# Substitutions in a helical minibinder against an archaeal nucleoside 2-deoxyribosyltransferase

A surface that mixes aromatic and aliphatic side chains with exposed backbone and charged groups poses a chemical problem: a binder must cover the nonpolar parts without crowding them or stranding the polar ones. The site examined here, formed by helices and loops of an archaeal nucleoside 2-deoxyribosyltransferase, was such a surface. All structures and binding effects described below were computed, and none was measured.

Target sequence: MGKIRKIYVAGPLCTEENRKFLEKIDKICKEFGFDTFLPHKDAGLYKELKDIDRISKRDVEELYICDAMIGVLNGICVGAGTAWEMGYAQALGKKVVGLKTDRKINESISDISAVIAGAVKIVESIDELKKELEQLKEVMD

Starting binder sequence: SLEEAQKILEKVLEFVFEVMENQAKKLENTDDPELKKQIEQEMEFDYAAFFGHHKKLEELMAKQ

Computed backbone of the complex, before any changes:
């Protein structure tokens, strides 16, 4: 019986709006009692090529340690970085929850990708995410 | 084990290849200059993340 204690919070990082949304999700997870890893805050942003090795080492190591992952899928495309992280977490048998709040999933299949939509539970609101967090908290105990 | 490592790599690449193809299709089909610029910026950032993450995974698997 695995306990969920730490959540990896992933998603788009290109814009300030992207980053602020992930910070909101991170805060919600912490309010539910989880530890978190938030890449742009805890490891940093890729600003130069030399940052890639340091940041990726930290991100990959933390994703391996985390018990679950939330992947924000907002935007016109799911990014390759987020997809990599979801695939890795999925392959390791971790709980993966997608969050898409900008459009309904049935109206945005081309934004998400069929493989991700078929493999990962995707919730469409913060309220639905909180319901998932309640269920994960019960496993935590 | 080598079999577990191969399965992890296959799952990761399955997810990544499909989204990269989707990004490329949207870039090809976009005429709006601001949207095209946004997609290109996201792709550049994402490819850096992919390269770094995948290199690290290969390093970890080589230690096995």
């Amino acid at each position: 019986m695995g306990k969920i204690r730490k959540i990896y919070v992933a998603g788009p990082l290109c814009t300030e709006e992207n980053r602020k949304f992930l910070e909101k999700i991170d805060k919600i997870c912490k309010e539910f009692g989880f530890d978190t890893f938030l890449p742009h805050k805890d490891a940093g942003l890729y600003k130069e090529l030399k940052d890639i090795d340091r940041i990726s080492k930290r991100d990959v190591e933390e994703l391996y340690i985390c018990d679950a992952m939330i992947g924000v899928l907002n935007g016109i495309c799911v990014g390759a970085g987020t997809a990599w992280e979801m695939g890795y977490a999925q392959a390791l048998g971790k709980k993966v929850v997608g969050l898409k709040t900008d459009r309904k999933i049935n109206e945005s299949i081309s934004d998400i990708s069929a493989v991700i939509a078929g493999a990962v539970k995707i919730v469409e609101s913060i309220d639905e995410l909180k319901k998932e967090l309640e269920q994960l908290k019960e496993v935590m105990d | 084990s080598l079999e577990e490592a191969q399965k992890i790599l296959e799952k990761v690449l399955e997810f990544v290849f499909e989204v990269m193809e989707n990004q490329a299709k949207k870039l090809e089909n976009t005429d709006d200059p601001e949207l095209k610029k946004q997609i290109e910026q996201e792709m550049e950032f994402d490819y850096a993340a992919f390269f770094g993450h995948h290199k690290k995974l290969e390093e970890l698997m080589a230690k096995q």

The 64-residue binder met the target with two helices. Each design introduced substitutions into the working design, the best binder up to that point, and was compared with it.

## Design 1: Val12→Ala and Ile39→Leu

Val12, in the binder's first helix, lay against target Trp84, Gly87 and Tyr88, while Ile39, in the second, touched target Ile76. The variant was expected to bind more tightly and became the working design. Ala12 retained both aromatic neighbours, and Leu39 retained Ile76. A smaller side chain may have let the first helix settle better, although neither substitution was tested alone.

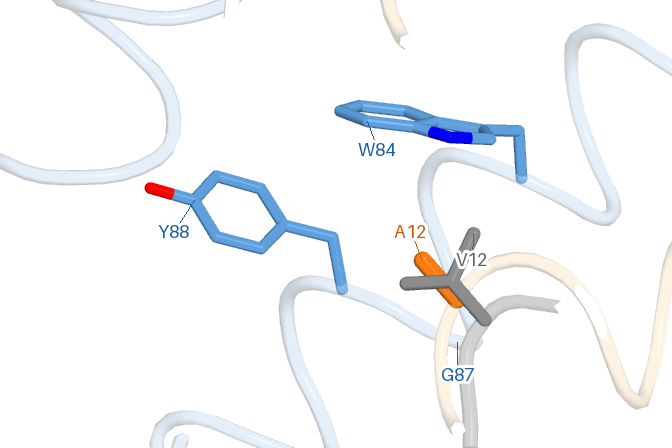
Val12→Ala beside target Trp84, Gly87 and Tyr88, with the old side chain gray, the new one orange and target residues blue. Only one of the repeated predictions is pictured each time, with dashes for its possible hydrogen bonds; the discussion ignores those that don't recur across predictions.

## Design 2: Phe15→Leu and Leu57→Tyr

Phe15 spanned target Ala83, Met86, Gly87, Val115, Ile116, Ala119 and Val120. Leu57, in the second helix, rested on target Val60, Trp84 and Tyr88. After these substitutions, predicted binding was far looser, and they were discarded. Leu15 fell short of Val115, Ala119 and Val120, and Tyr57 lost Val60. Leucine probably could not fill the broad nonpolar hollow that the ring had occupied.

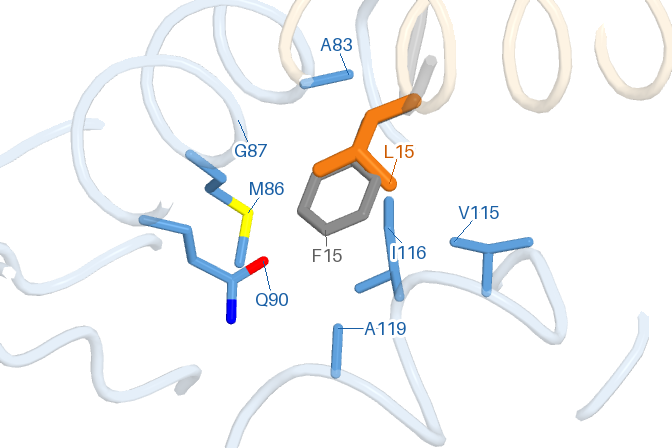
Phe15→Leu among target Ala83, Met86, Gly87, Val115, Ile116 and Ala119.

## Design 3: Ala12→Phe and Ala48→Phe

Ala12 sat against target Trp84 and Tyr88, and Ala48, in the second helix, grazed target Tyr46. The computed effect on binding was strongly unfavorable, and the working design stood. Phe48 reached target Leu49 and Ile52, while Phe12 exchanged Trp84 for Gly87. A ring at position 12 may have been too bulky for so close an approach between helices.

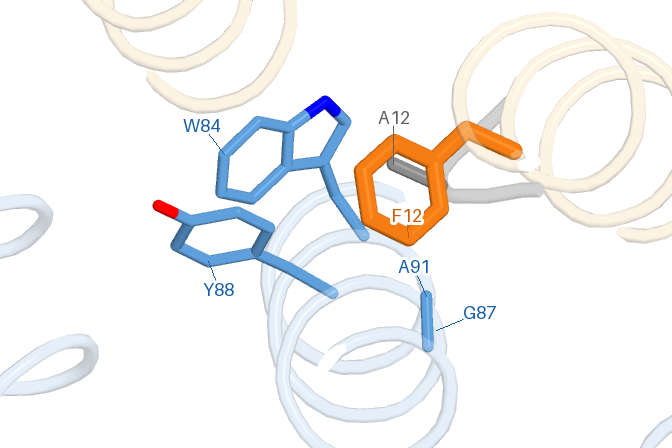
Ala12→Phe near target Trp84, Gly87, Tyr88 and Ala91.

## Design 4: Glu18→Leu and Leu57→Trp

Glu18, in the first helix, touched target Val115, and Leu57 bridged target Val60, Trp84 and Tyr88. According to the prediction, the variant bound far worse, so it was dropped. Leu18 kept Val115, but Trp57 lost Val60, and binder Phe15 slipped from target Val115 and Val120. The indole may have displaced the binder, or position 18 may have needed a polar group.

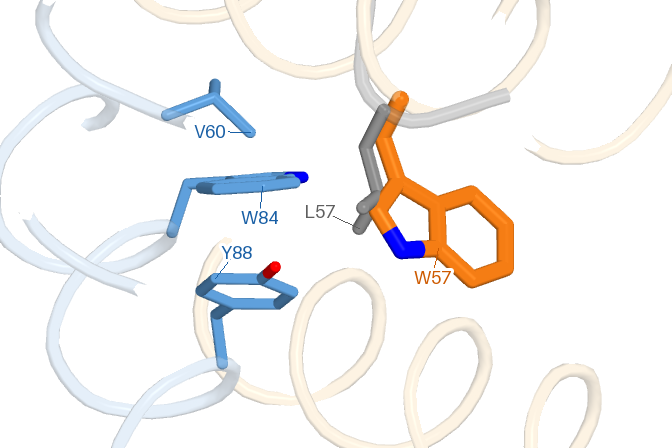
Leu57→Trp beside target Val60, Trp84 and Tyr88.

## Design 5: Glu14→Arg and Lys56→Arg

Glu14, in the first helix, only brushed target Val115. Lys56, in the second, formed a salt bridge with target Asp53 and lay along target Ser56 and Lys57. One would expect this variant to bind far more weakly, and it was not retained. Arg14 remained peripheral, while Arg56 paired with target Glu61 instead of Asp53 and brought its charge close to Lys57. Repulsion there may have contributed.

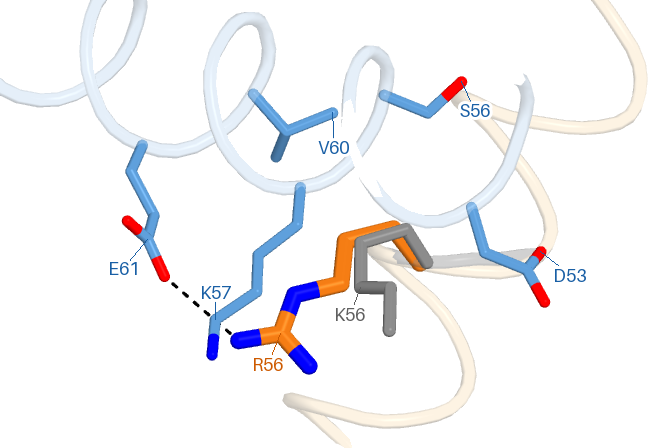
Lys56→Arg among target Asp53, Ser56, Lys57, Val60 and Glu61.

## Design 6: Glu14→Arg and Leu57→Tyr

Glu14 lay at the fringe of target Val115, and Leu57 contacted target Val60, Trp84 and Tyr88. With both replaced, the binder was predicted to bind more loosely and was set aside. Both new residues preserved the old contacts, which therefore explained little. The loss was milder than in designs 2 and 5, suggesting that Leu15 and Arg56 had added to the penalties there.

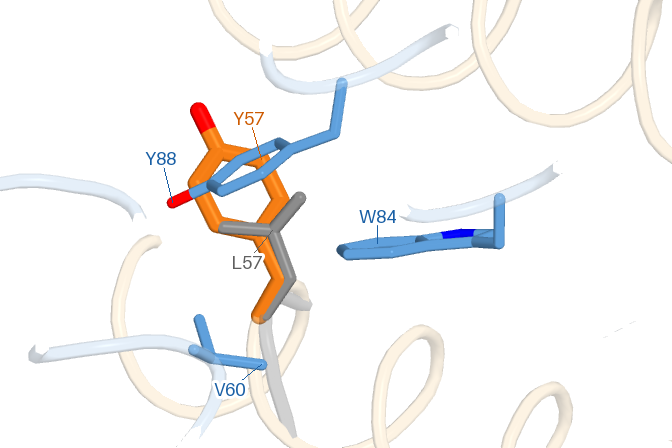
Leu57→Tyr beside target Val60, Trp84 and Tyr88.

## Design 7: Glu18→Asp and Lys56→Gln

Glu18 rested on target Val115, and Lys56 paired with target Asp53. The predicted effect on binding was roughly neutral, leaving the working design unchanged. Asp18 hydrogen-bonded to target Ser113 and to the backbone of Ala114 and Val115. Gln56 gave up the salt bridge, but binder Lys55 took it over. Gains and losses may have cancelled.

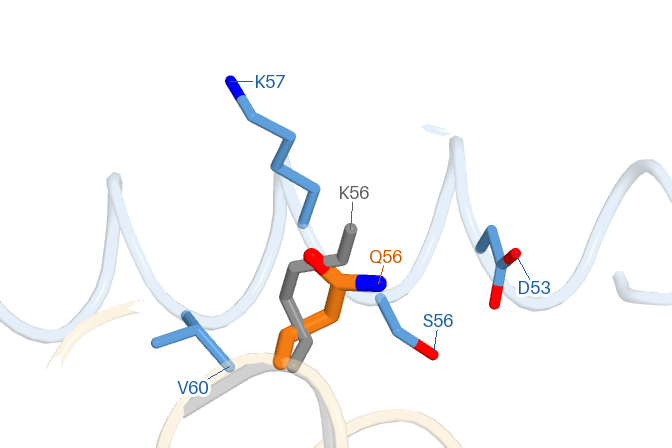
Lys56→Gln near target Asp53, Ser56, Lys57 and Val60.

## Design 8: Glu18→Asp and Val19→Ala

Glu18 touched target Val115, and the adjacent Val19 pressed on target Val78, Ala80 and Ala83. The prediction had this variant binding better, and it became the working design. Asp18 again bonded to target Ser113 and the backbone of Ala114 and Val115, while Ala19 made only glancing contacts. Since the same bonds had brought no net gain in design 7, reduced bulk at position 19 probably helped, alone or together with aspartate.

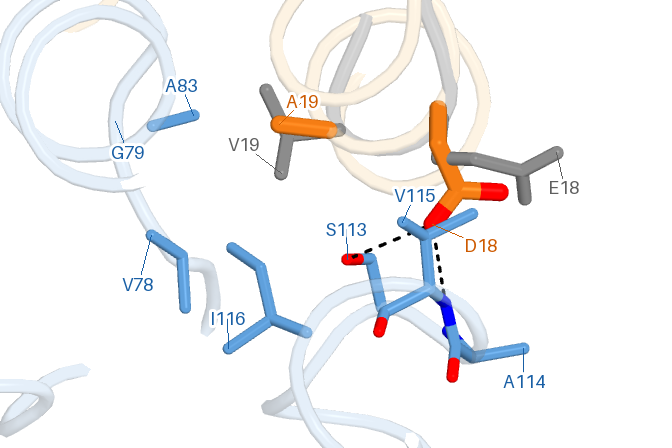
Val19→Ala and Glu18→Asp near target Val78, Gly79, Ala83, Ser113, Ala114 and Val115.

## Design 9: Ala12→Phe, Phe15→Leu, Leu35→Ser and Ala49→Leu

Ala12 adjoined target Trp84 and Tyr88, and Phe15 filled its hollow. In the second helix, Leu35 touched target Ile76 and Ala49 touched target Tyr46. The variant was expected to bind far more weakly and was rejected. Phe12 added target Gly87 and Leu49 shifted to target Ile52, but Leu15 lost target Ala83, Met86, Gly87 and Gln90, and Ser35 made no stable contact. Crowding at position 12 and an underfilled hollow plausibly combined.

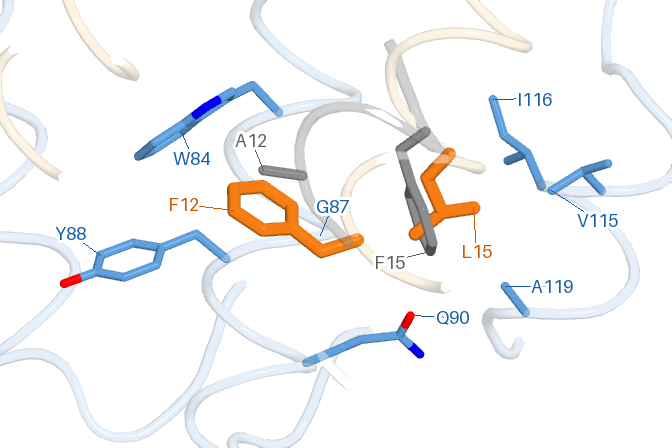
Phe15→Leu and Ala12→Phe near target Trp84, Gly87, Tyr88, Val115, Ile116 and Ala119.

## Design 10: Ala19→Gly and Phe45→Met

Ala19 skimmed target Val78, Gly79, Ala83 and Ser113, and Phe45, in the second helix, lay on target Leu13. After the substitutions, modelled binding was much looser, and neither was kept. Met45 added target Cys14, whereas Gly19 only grazed Ser113. Glycine may have destabilized the first helix while removing a useful methyl group.

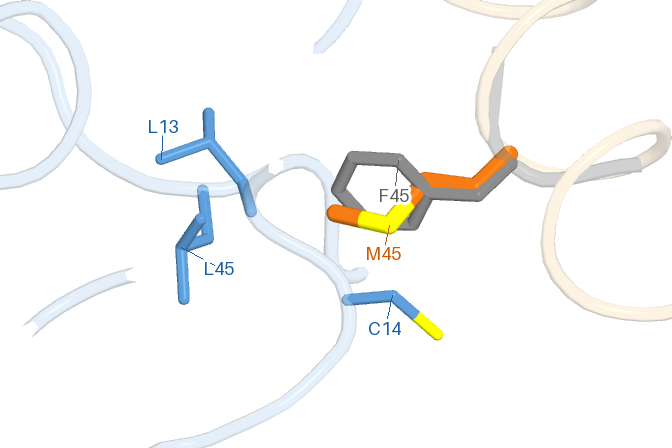
Phe45→Met beside target Leu13, Cys14 and Leu45.

## Design 11: Ala19→Gly and Phe45→Tyr

The same positions were varied, with Ala19 lightly touching the region around target Gly79 and Phe45 resting on target Leu13. The computed effect was strongly unfavorable for binding, and the working design remained. Tyr45 added target Cys14 and Tyr46, hydrogen-bonding to the latter's backbone. Large losses with different residues at position 45 pointed toward the shared glycine, without proving it responsible.

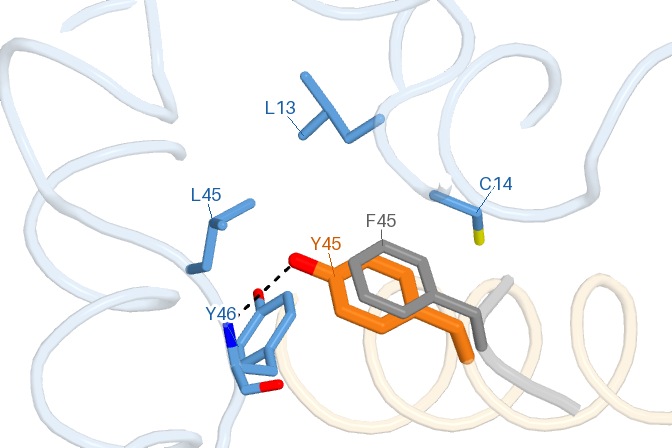
Phe45→Tyr beside target Leu13, Cys14, Leu45 and Tyr46.

## Design 12: Phe15→Met, Asp18→Glu, Gln41→Leu and Phe45→Tyr

Phe15 occupied its hollow, Asp18 bonded to the target's Ser113–Val115 segment, and Phe45 touched target Leu13. Gln41, in the second helix, had no lasting partner. According to the prediction, the variant bound worse, and it was discarded. Met15 lost target Gln90 and Val115, and Glu18 lost the hydrogen bonds. These losses apparently outweighed Tyr45's backbone bond to target Tyr46 and Leu41's faint contact with target Cys14.

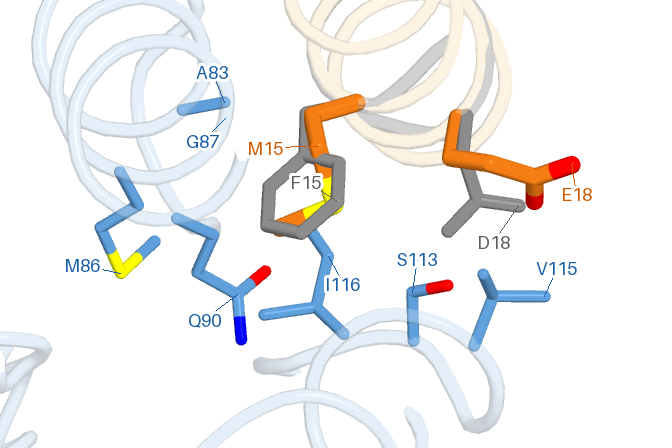
Phe15→Met and Asp18→Glu near target Ala83, Met86, Gly87, Gln90, Ser113 and Val115.

## Design 13: Asp18→Glu and Phe50→Leu

Asp18 engaged target Ser113, Ala114 and Val115, while Phe50, in the second helix, covered target Ala80 and Trp84. One would expect far weaker binding from this variant, which was not carried forward. Glu18 bonded to Ser113 but missed the backbone, and Leu50 kept only Trp84. The longer acid probably fitted less well, and leucine offered Trp84 no aromatic partner.

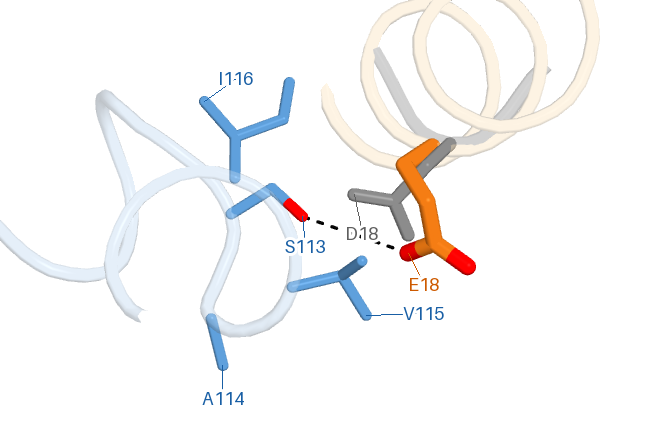
Asp18→Glu beside target Ser113, Ala114, Val115 and Ile116.

## Design 14: Val16→Ala and Leu60→Phe

Val16, in the first helix, touched target Trp84, and Leu60, late in the second, scarcely reached target Val60 and Glu61. With these substitutions the binder was predicted to bind more tightly, and it became the working design. Ala16 kept Trp84, while Phe60 settled on target Val60, Glu61 and Tyr64. The ring plausibly extended the buried surface, although its contribution could not be separated from that of alanine.

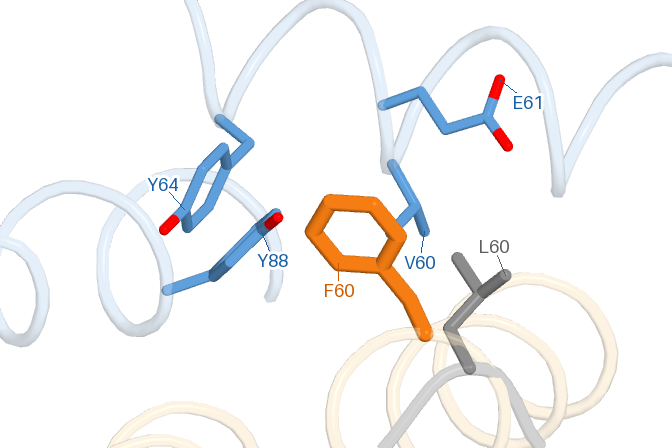
Leu60→Phe near target Val60, Glu61, Tyr64 and Tyr88.

## Design 15: Lys7→Arg, Leu13→Lys, Gln23→Arg and Lys56→Gln

In the first helix, Lys7 grazed target Ala91, Leu13 had no consistent contact, and Gln23 touched target Cys77 and Gly79. Lys56 paired with target Asp53. The predicted effect on binding was favorable, and all four substitutions entered the working design. Arg7 bonded to the Ala91 backbone, Lys13 brushed target Trp84, Arg23 kept Cys77, and Gln56 lay along target Ser56 and Lys57. Binder Lys26 also gained bonds to the backbone of target Ile76 and Ser110. No single substitution could be credited.

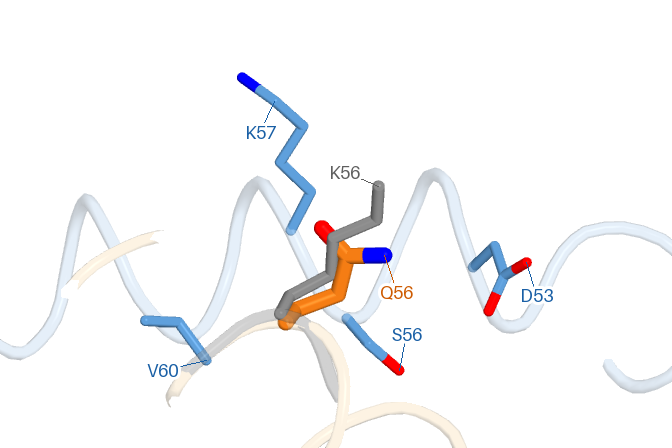
Lys56→Gln near target Asp53, Ser56, Lys57 and Val60.

## Design 16: Ile8→Tyr, Asp18→Trp, Ala49→Val and His53→Val

Ile8 touched target Tyr88 and Ala91, Asp18 bonded to the target's Ser113–Val115 segment, and Ala49 grazed target Gly81. His53, in the second helix, contacted target Ser56 and Trp84 and hydrogen-bonded to Asp59. The prediction had the variant binding far worse, so it was dropped. Tyr8 added target Leu92 and Val49 reached target Tyr46, but Trp18 and Val53 formed no hydrogen bonds. The extra nonpolar contact apparently did not repay the lost polar ones.

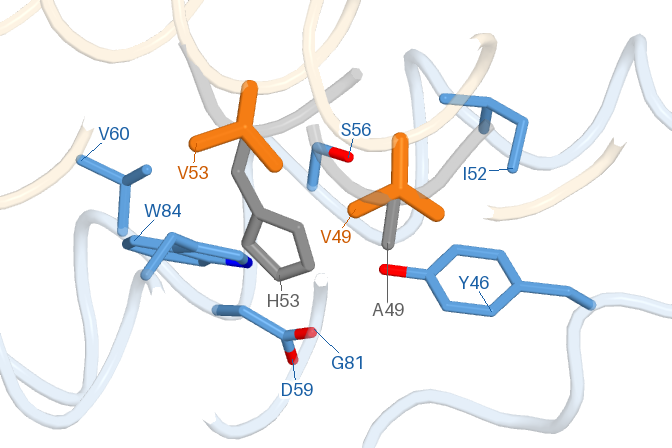
His53→Val and Ala49→Val near target Tyr46, Ser56, Asp59, Gly81 and Trp84.

## Design 17: Gln38→His and Phe60→Trp

Gln38, in the second helix, touched target Ile76, and Phe60 covered target Val60, Glu61 and Tyr64. Binding was expected to be far weaker, and the working design stood. Neither new residue held a stable contact with the target. The indole may have been too large to lie where the phenyl ring had.

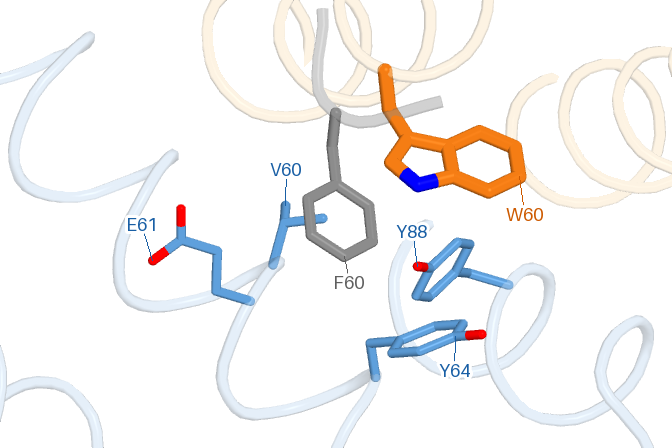
Phe60→Trp near target Val60, Glu61, Tyr64 and Tyr88.

## Design 18: Arg7→Lys and Lys63→Glu

Arg7 bonded to the backbone of target Ala91, and Lys63, near the binder's C-terminus, lay close to the like charge of target Lys57. After these substitutions, modelled binding was much as before, and they were not adopted. Both new residues lacked lasting contacts. Either these peripheral interactions mattered little, or relief of the repulsion offset the lost bond.

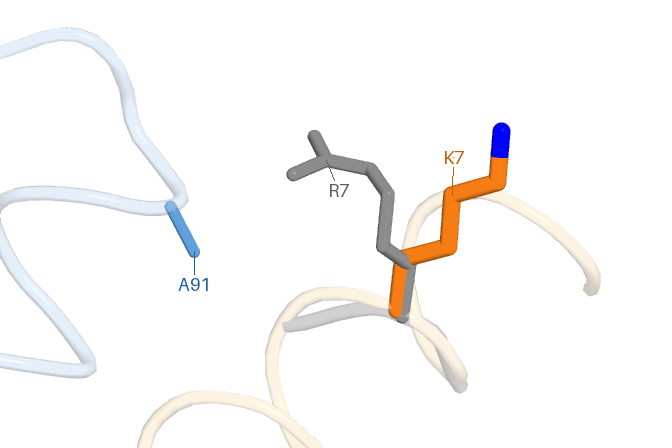
Arg7→Lys beside target Ala91.

## Design 19: Glu14→Pro and Phe50→Trp

Glu14 brushed target Val115, and Phe50 rested on target Trp84. The computed effect on binding was unfavorable, and the variant was set aside. Pro14 remained marginal, Trp50 had no stable partner, and binder His53 lost its bond to target Asp59. Proline may have distorted the first helix, and tryptophan may not have fitted beside Trp84.

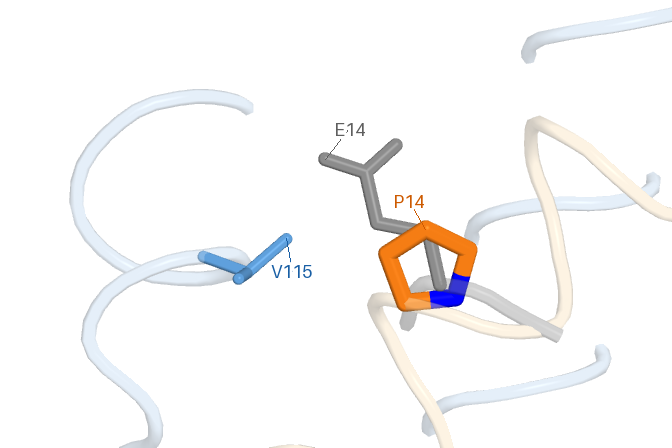
Glu14→Pro beside target Val115.

## The final design and the requirements of the site

Design 15 was the best overall, with a confidently modelled interface and far better predicted binding than the starting binder. It carried Lys7→Arg, Val12→Ala, Leu13→Lys, Val16→Ala, Glu18→Asp, Val19→Ala, Gln23→Arg, Ile39→Leu, Lys56→Gln and Leu60→Phe.

Final binder sequence: SLEEAQRILEKAKEFAFDAMENRAKKLENTDDPELKKQLEQEMEFDYAAFFGHHKQLEEFMAKQ

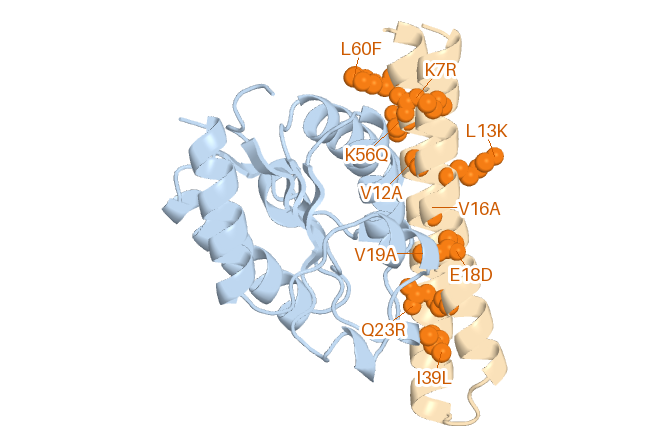
The final complex, with the target pale blue, the binder pale orange and side chains that differ from the start shown as orange spheres.

Because substitutions always came in groups, the preferences of individual positions remained inferences. In the first helix, the predictions favored Phe15 in the hollow between target Met86 and Ile116, flanked by alanines at positions 12, 16 and 19. In the second, they favored Phe50 against target Trp84, Leu57 between target Val60, Trp84 and Tyr88, and Phe60 against target Tyr64, with leucines at 35 and 39 covering target Ile76.

The favored polar contacts came from a short carboxylate at position 18, facing the target's Ser113–Val115 segment, and from His53, bonded to target Asp59. Binder Lys26, Asp46 and His54 also supplied hydrogen bonds but were never varied. The predictions argued against glycine or proline in the first helix, a ring at position 12, smaller replacements for Phe15 or Phe50, nonpolar residues at 18 or 53, arginine at 56, and larger aromatics at 50, 57 or 60.